# Editing a nanobody against a YokE-like PH domain

The target is a YokE-like PH domain-containing protein from Phycisphaera mikurensis, possibly just one domain of it. The site spans a helical face and neighbouring strands.

Target sequence: MGGQPPEGEEILAGFDEAFPLLCFTATRMLLGRRRGLFFPSCDVTSVHYREVAGFETLERGGVGRLPLLVVRDTGGVEHDVMPGGRAHLHAAAACLTLGVESTT

Starting nanobody: QVQLQESGGGLVQAGGSLRLSCTYSGQISSILYLGWFRQAPGKERETVATINHNVGTTQYADAVKGRFTISRDNAKDTVYLEMNSLKPEDTAVYYCASSSTYGPRPDYTNWGQGTQVTVSS

Modelled complex:
């Protein structure tokens, strides 16, 4: 993860083949995006599980098309994530479900 | 898309038991929920039971709690509805469906063709 998690917050699951990079903690989903060509930096987006309004999984067929996890937050923003292959989509959806259900 | 096929319907006497099966195939990694729904003649389709495909948590309509059980067998890509203590009002076409959305009202977009359950007095 290029950004900084809060002090003491443990990464419980990481998806290092995801685009953007994808991690789950006890309280939130973290998305890391690389910026720049020559000296890359990373922007980190944080979506707390209480801020998840819903999400959707799309298993896309065809060459070069990867499965998609679309997370909608309570502010109306959609966060598109490609967790990896089909097994990664399944695992990411499970992590997000457990996170969201832990806060409700 | 996800393809769903129900089986196991039939005619049964009140108080009897029946087990429905639903086999799913296709883009199954996108499934978040599986559910059983039913529609009696002249009535709107209603939710019977749902299961979270990834984590296994279940929900039931009040009318079937304690009598019906939804379960899954991931090795066979199959979801079941075990129906016990059947009543004539359980008579309906039963449908299996899947959703790839999570939220307060999941959008069930993939449906089987249905299987008839008839409970006689």
């Amino acid at each position: 993860m290029g950004g900084q998690p809060p002090e003491g917050e443990e990464i419980l699951a990481g998806f290092d083949e995801a685009f953007p990079l994808l991690c789950f903690t006890a309280t939130r989903m973290l998305l890391g995006r690389r910026r720049g060509l020559f000296f890359p930096s990373c922007d980190v987006t944080s979506v707390h599980y209480r801020e998840v309004a819903g999400f959707e999984t799309l298993e896309r067929g065809g060459v070069g098309r990867l499965p998609l996890l679309v997370v909608r937050d309570t502010g109306g923003v959609e966060h598109d994530v490609m967790p990896g292959g089909r097994a990664h989509l399944h695992a990411a959806a499970a992590c997000l479900t457990l996170g969201v259900e832990s806060t409700t | 898309q996800v393809q769903l096929q129900e089986s196991g319907g039939g005619l049964v006497q009140a108080g009897g038991s029946l087990r429905l099966s639903c086999t799913y195939s296709g883009q199954i990694s996108s499934i978040l929920y599986l559910g059983w729904f039913r529609q009696a003649p002249g009535k709107e389709r209603e939710t019977v039971a749902t299961i979270n495909h990834n984590v296994g948590t279940t929900q039931y309509a009040d009318a079937v709690k304690g009598r019906f059980t939804i379960s899954r067998d991931n090795a066979k890509d199959t979801v079941y509805l075990e129906m016990n203590s059947l009543k004539p009002e359980d008579t309906a076409v039963y449908y299996c469906a899947s959703s790839s959305t999570y939220g307060p009202r999941p959008d069930y977009t993939n449906w089987g063709q249905g299987t008839q359950v008839t409970v006689s007095s």

Every structure and outcome here is computed rather than measured. Each trial edits the incumbent, the best design so far. Numbering is sequential along each chain, and residues are the binder's unless labelled as the target's.

## Trial 1

Q: Y102 in CDR3 pairs its backbone with target F55, rests against target F55, T97 and V100, and hydrogen-bonds to target E101. What does Y102K do to binding strength?

A: Predicted strength decreases, and the model cannot place the binder reliably. Lysine's flexible chain probably replaces the ring's broad packing surface poorly.

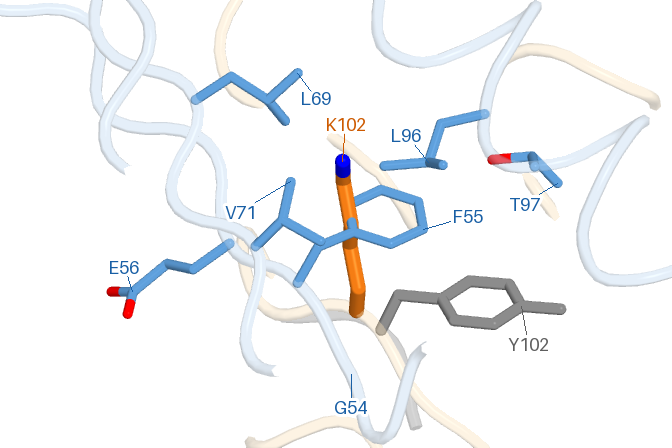
Y102K overlaid on the earlier pose near target F55 and T97, with the old side chain gray, the new orange and target residues blue. These views use one predicted model apiece and draw its polar contacts as dashes; the text follows the consensus of the predictions, so the two can differ.

## Trial 2

Q: Starting from that same tyrosine, how does Y102R bind compared with the incumbent?

A: It is predicted to bind more weakly, again with an uncertain pose. A positive charge near target E101 apparently cannot make up for the ring.

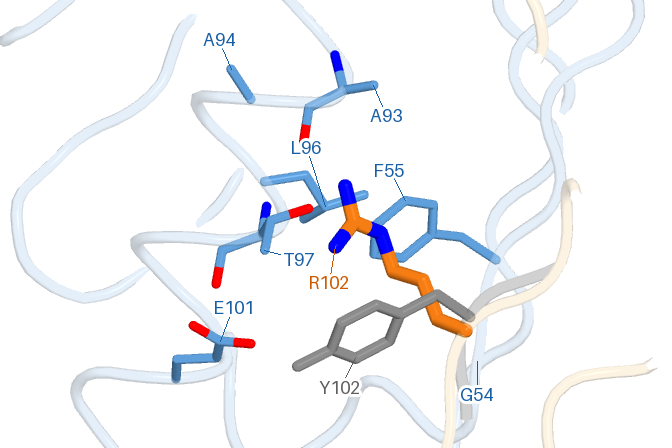
Y102R overlaid on the earlier pose near target F55, T97 and E101.

## Trial 3

Q: S30 (CDR1) lies along target T57, L58 and E59. N54 (CDR2) hydrogen-bonds to target H90 and touches target A94, while S100 (CDR3) pairs backbones with target T57. How does S30M+N54L+S100N alter the interaction?

A: The modelled interaction is enhanced, and all three edits carry forward. M30 additionally reaches target L89, L54 trades its hydrogen bonds for added contact with target A93, and N100 keeps the pairing. Burying more nonpolar surface against the helix plausibly helps, though no edit is isolated.

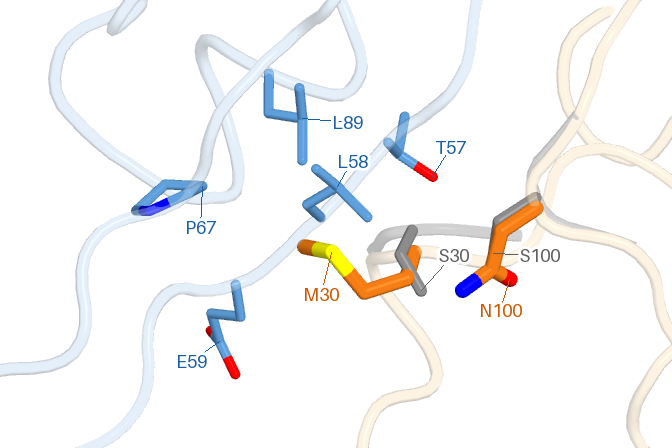
S30M and S100N beside target T57, L58, E59 and L89.

## Trial 4

Q: T57 (CDR2) has no steady contact. In CDR3, T101 leans on target E56 and P104 grazes target A53. How does T57S+T101S+P104W rate?

A: Harmful, the prediction suggests. S101 keeps its contact, but W104 only skims target A53 and S57 only brushes target E101. Y102 loses its hydrogen bond to that glutamate, so there may be a cost with little in return.

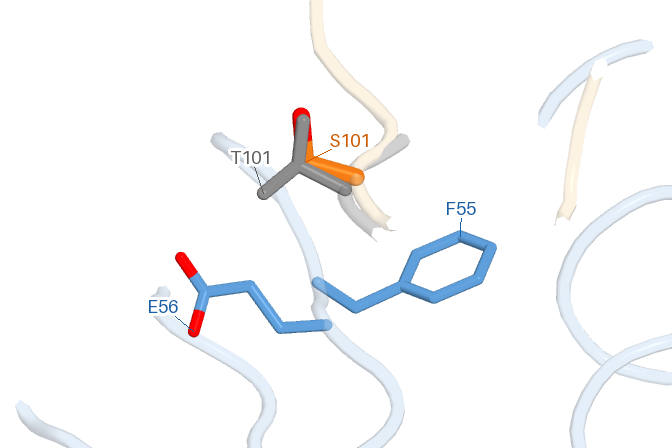
T101S beside target F55 and E56.

## Trial 5

Q: Q27 (CDR1) hydrogen-bonds to target E59, and the backbones of M30 and N100 both bond to target T57. Could Q27S+M30P+N100I tighten the hold?

A: No, a far looser hold is predicted, with no dependable pose. Proline lacks a backbone NH and restricts the loop, making it one suspect among the three.

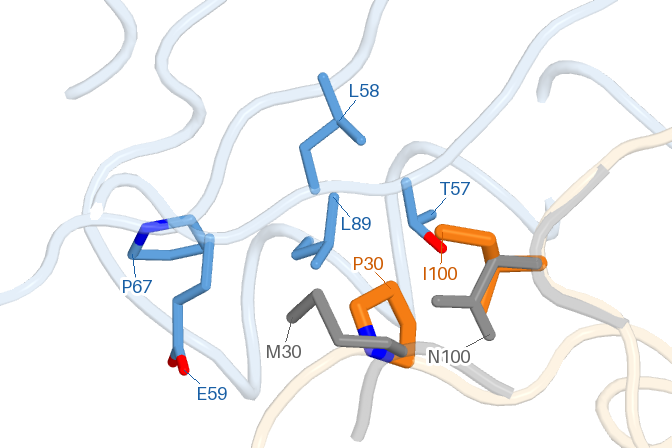
M30P and N100I overlaid on the earlier pose near target T57, E59 and L89.

## Trial 6

Q: S29 (CDR1) touches target R86, while N100 and Y102 pair with the target strand. What is the impact of S29T+N100S+Y102W?

A: Computed binding strength falls sharply, and the pose is unresolved. Serine at 100 served in the starting design, so suspicion falls more on the added bulk at 29 or 102.

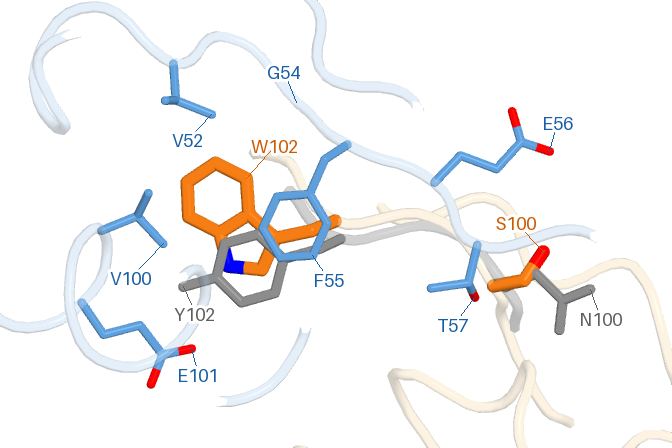
Y102W and N100S near target F55, T57 and V100.

## Trial 7

Q: Q27 bonds to target E59, M30 reaches target L89, and Y102 bridges strand and helix. How does Q27D+M30L+Y102Q compare with the incumbent?

A: Weaker binding is expected. D27 brings negative charge close to target E59, L30 falls short of target L89, and Q102 keeps target F55 but loses the helix. Any of these could contribute.

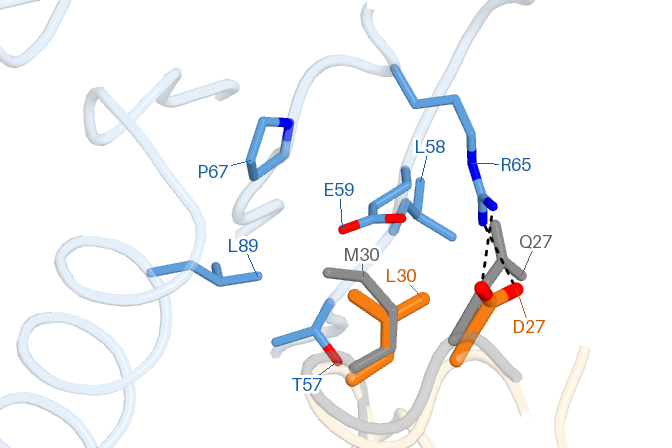
M30L and Q27D near target E59, R65 and L89.

## Trial 8

Q: L54 covers target H90, A93 and A94, while Q27 and N100 bond to the strand. How does Q27E+L54N+N100W change the interaction?

A: It is greatly diminished in the model, which finds no convincing pose. Charge repulsion, lost nonpolar contact and crowding are all possible causes.

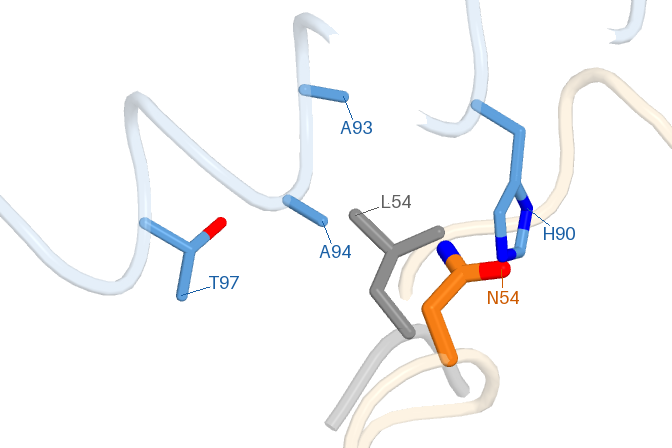
L54N overlaid on the earlier pose near target H90, A93 and A94.

## Trial 9

Q: M30 spans the strand and target L89, L32 (CDR1) nestles against target F55 and T57, and N52 (CDR2) grazes target T97 and E101. How does M30T+L32F+N52I rate?

A: Very harmful, by prediction, with no settled placement. Threonine may lack methionine's reach, and phenylalanine may overfill leucine's space.

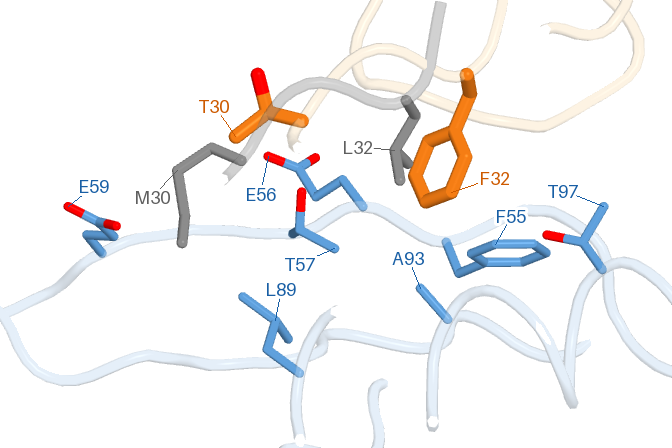
M30T and L32F near target F55, T57 and L89.

## Trial 10

Q: L54 and Y102 both meet the helix, whereas Y108 (CDR3) has no steady contact. Could L54F+Y102F+Y108F give a tighter hold?

A: No, the computed hold is looser. F54 adds contact with target T97, and F108 stays uninvolved. F102 preserves the packing but cannot hydrogen-bond to target E101, one possible cost.

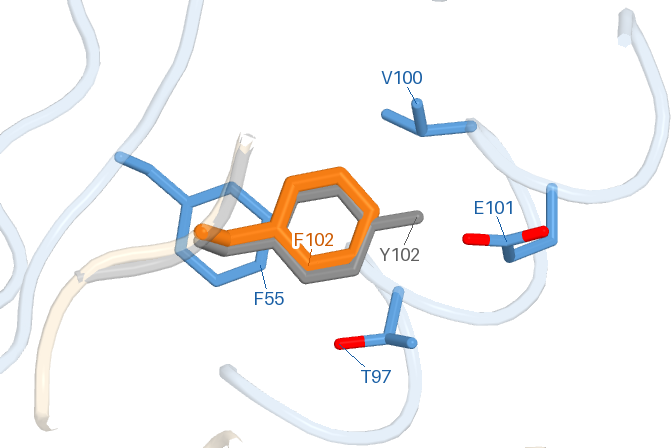
Y102F among target F55, T97, V100 and E101.

## Trial 11

Q: I28 (CDR1) makes no lasting contact, T101 touches target E56, and P104 skims target A53. What does I28T+T101S+P104W do to binding strength?

A: Predicted strength increases, and this becomes the incumbent. W104 spreads over target G54, F55, E56 and R72, S101 keeps its contact, and T28 makes none. New hydrogen bonds join S29 to target H90 and T57 to target E101, while Q27 and Y102 lose their side-chain bonds.

Trial 4 shares two of these edits, so the difference lies in adding I28T, keeping T57, or both. Tryptophan's broad ring may help only in the right setting.

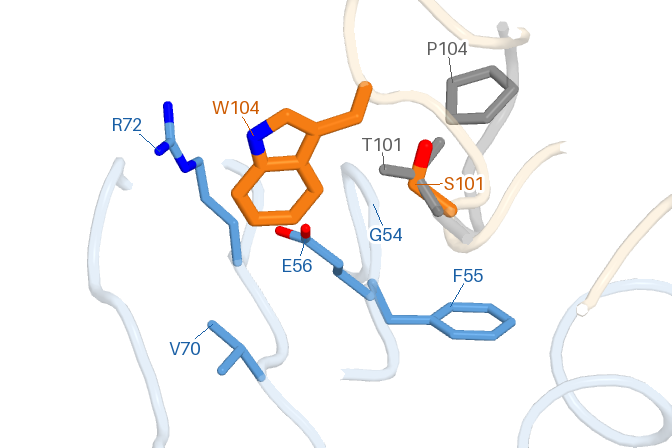
P104W and T101S near target G54, F55, E56 and R72, with the old binder overlaid on the new pose.

## Trial 12

Q: Y33 (CDR1) brushes target T97 and E101, V55 (CDR2) sits against target A94 and L98, and Y102 contacts target F55 and V100. How does Y33K+V55Y+Y102W compare with the incumbent?

A: It is predicted to bind far more weakly, without a trustworthy pose. Two larger side chains may crowd the helix, though Y33K could also matter.

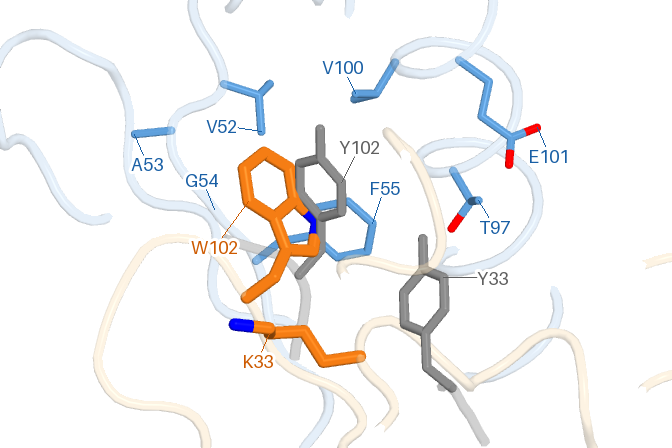
Y102W and Y33K near target F55, T97, V100 and E101.

## Trial 13

Q: P106 in CDR3 has no steady target contact. How does P106A alter the interaction?

A: The modelled interaction is diminished. A106 makes no steady contact either, but W104 shifts from target G54 and F55 toward target A53. Proline's rigidity probably helps shape the loop.

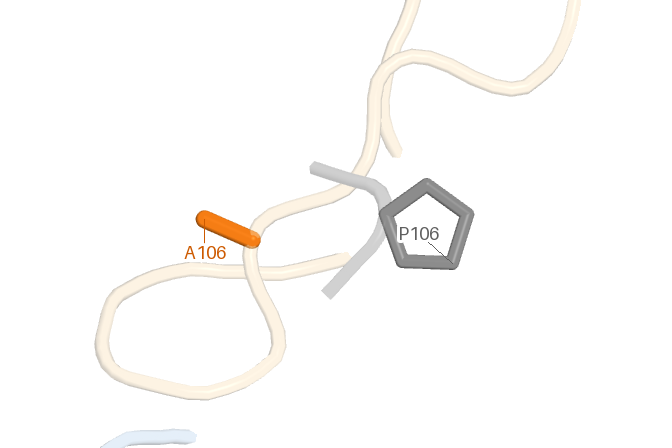
P106A, with the old binder overlaid on the new pose and no target residue close enough to draw.

## Trial 14

Q: Y102 still pairs with target F55 and touches target V100. How does Y102T rate?

A: Strongly harmful, most likely, and the model offers no reliable pose. Threonine keeps a hydroxyl but seems too short to fill the ring's place.

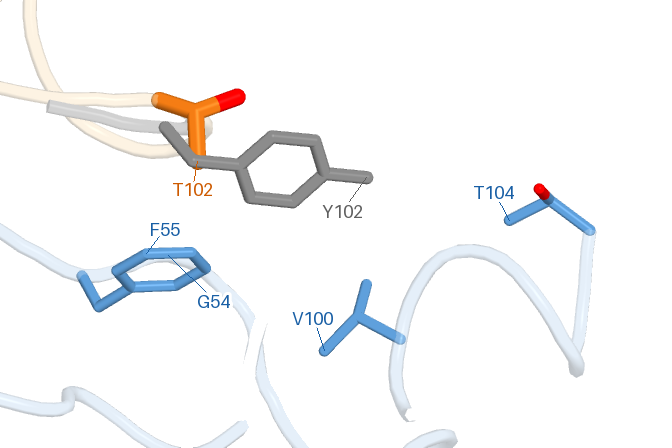
Y102T near target G54, F55 and V100.

## Trial 15

Q: S101 rests against target E56. Could S101Y tighten the hold?

A: No, a much looser hold is expected. Y101 gains a hydrogen bond to target E56, but N100 loses one to target T57 and W104 leaves target F55. The large ring may disturb the loop's fit along the strand.

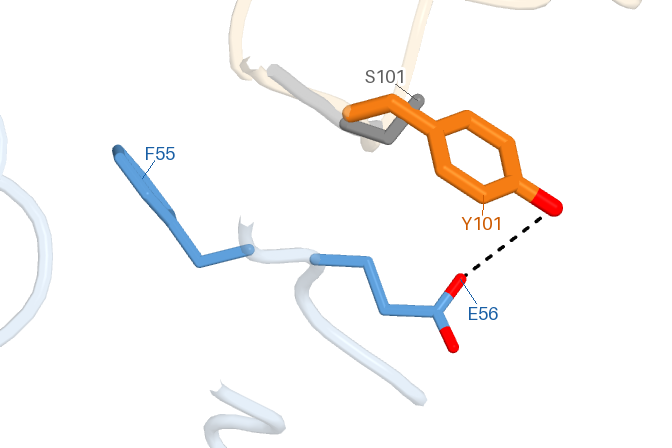
S101Y beside target F55 and E56.

## Trial 16

Q: Q27 now only grazes target R65. What is the impact of Q27E?

A: Computed binding strength drops steeply. E27 forms a salt bridge with target R65 but also approaches target E59. Repulsion plausibly outweighs the attraction, consistent with the acidic edits in trials 7 and 8.

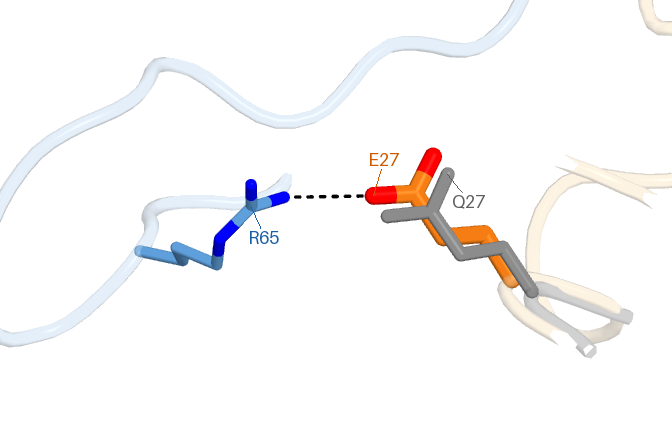
Q27E beside target R65.

## Trial 17

Q: S99 in CDR3 makes no steady contact. How does S99T bind compared with the incumbent?

A: It is predicted to bind more tightly and carries forward. T99 has no steady contact either, while Y33 gains a hydrogen bond to target E101 and W104 loses target F55. The extra methyl may steady the loops, but the contacts do not establish the cause.

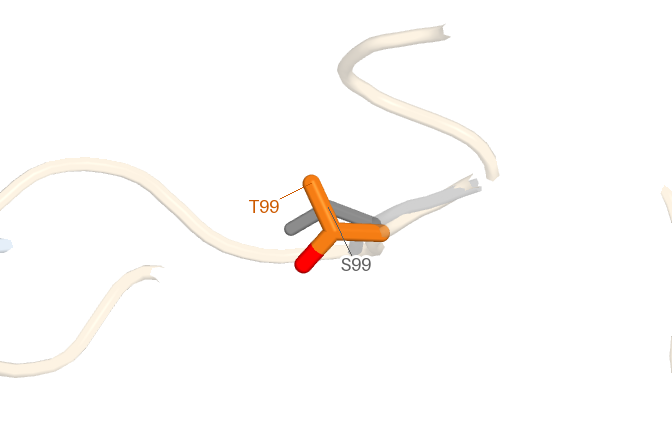
S99T, with no target residue close enough to draw.

## Trial 18

Q: L32 touches target F55, N100 bonds to target T57, and Y102 meets target F55 and V100. How does L32Q+N100H+Y102W alter the interaction?

A: The predicted interaction is greatly diminished, and the pose is uncertain. Glutamine may suit the nonpolar contact poorly. Every design with W102 fares badly, although that edit never appears alone.

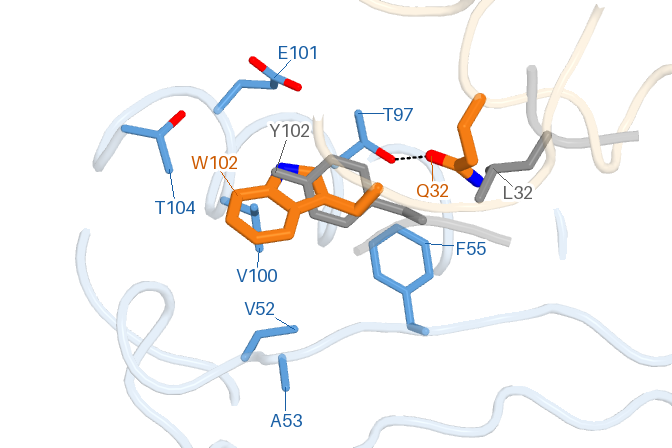
Y102W and L32Q near target F55, T97 and V100.

## What the target wants

The best design comes from trial 17 and carries I28T+S30M+N54L+S99T+S100N+T101S+P104W. It is predicted to bind far better than the start, with a confidently modelled interface.

Final sequence: QVQLQESGGGLVQAGGSLRLSCTYSGQTSMILYLGWFRQAPGKERETVATINHLVGTTQYADAVKGRFTISRDNAKDTVYLEMNSLKPEDTAVYYCASTNSYGWRPDYTNWGQGTQVTVSS

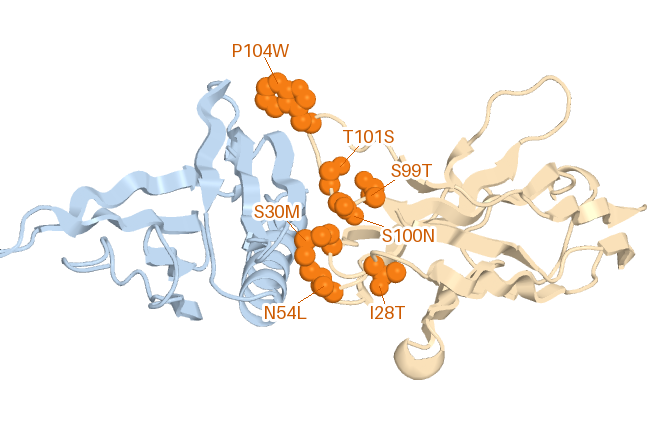
The final complex, with the target pale blue, the binder pale orange and side chains that differ from the start as orange spheres.

The predictions favor backbone hydrogen bonds along the target strand: M30 and N100 to target T57, Y102 to target F55, and W104 to target A53. Nonpolar side chains surround these bonds, with M30 reaching target L89, L32 against target F55, and L54 and V55 on the helix. Y33 and T57 offer hydrogen bonds to target E101.

They also favor tyrosine at 102, a small residue at 101, threonine at 99 and proline at 106, with tryptophan at 104 depending on its setting. They argue against replacing Y102 with a short or positively charged residue, placing a large ring at 101, or putting an acid at 27 near target E59.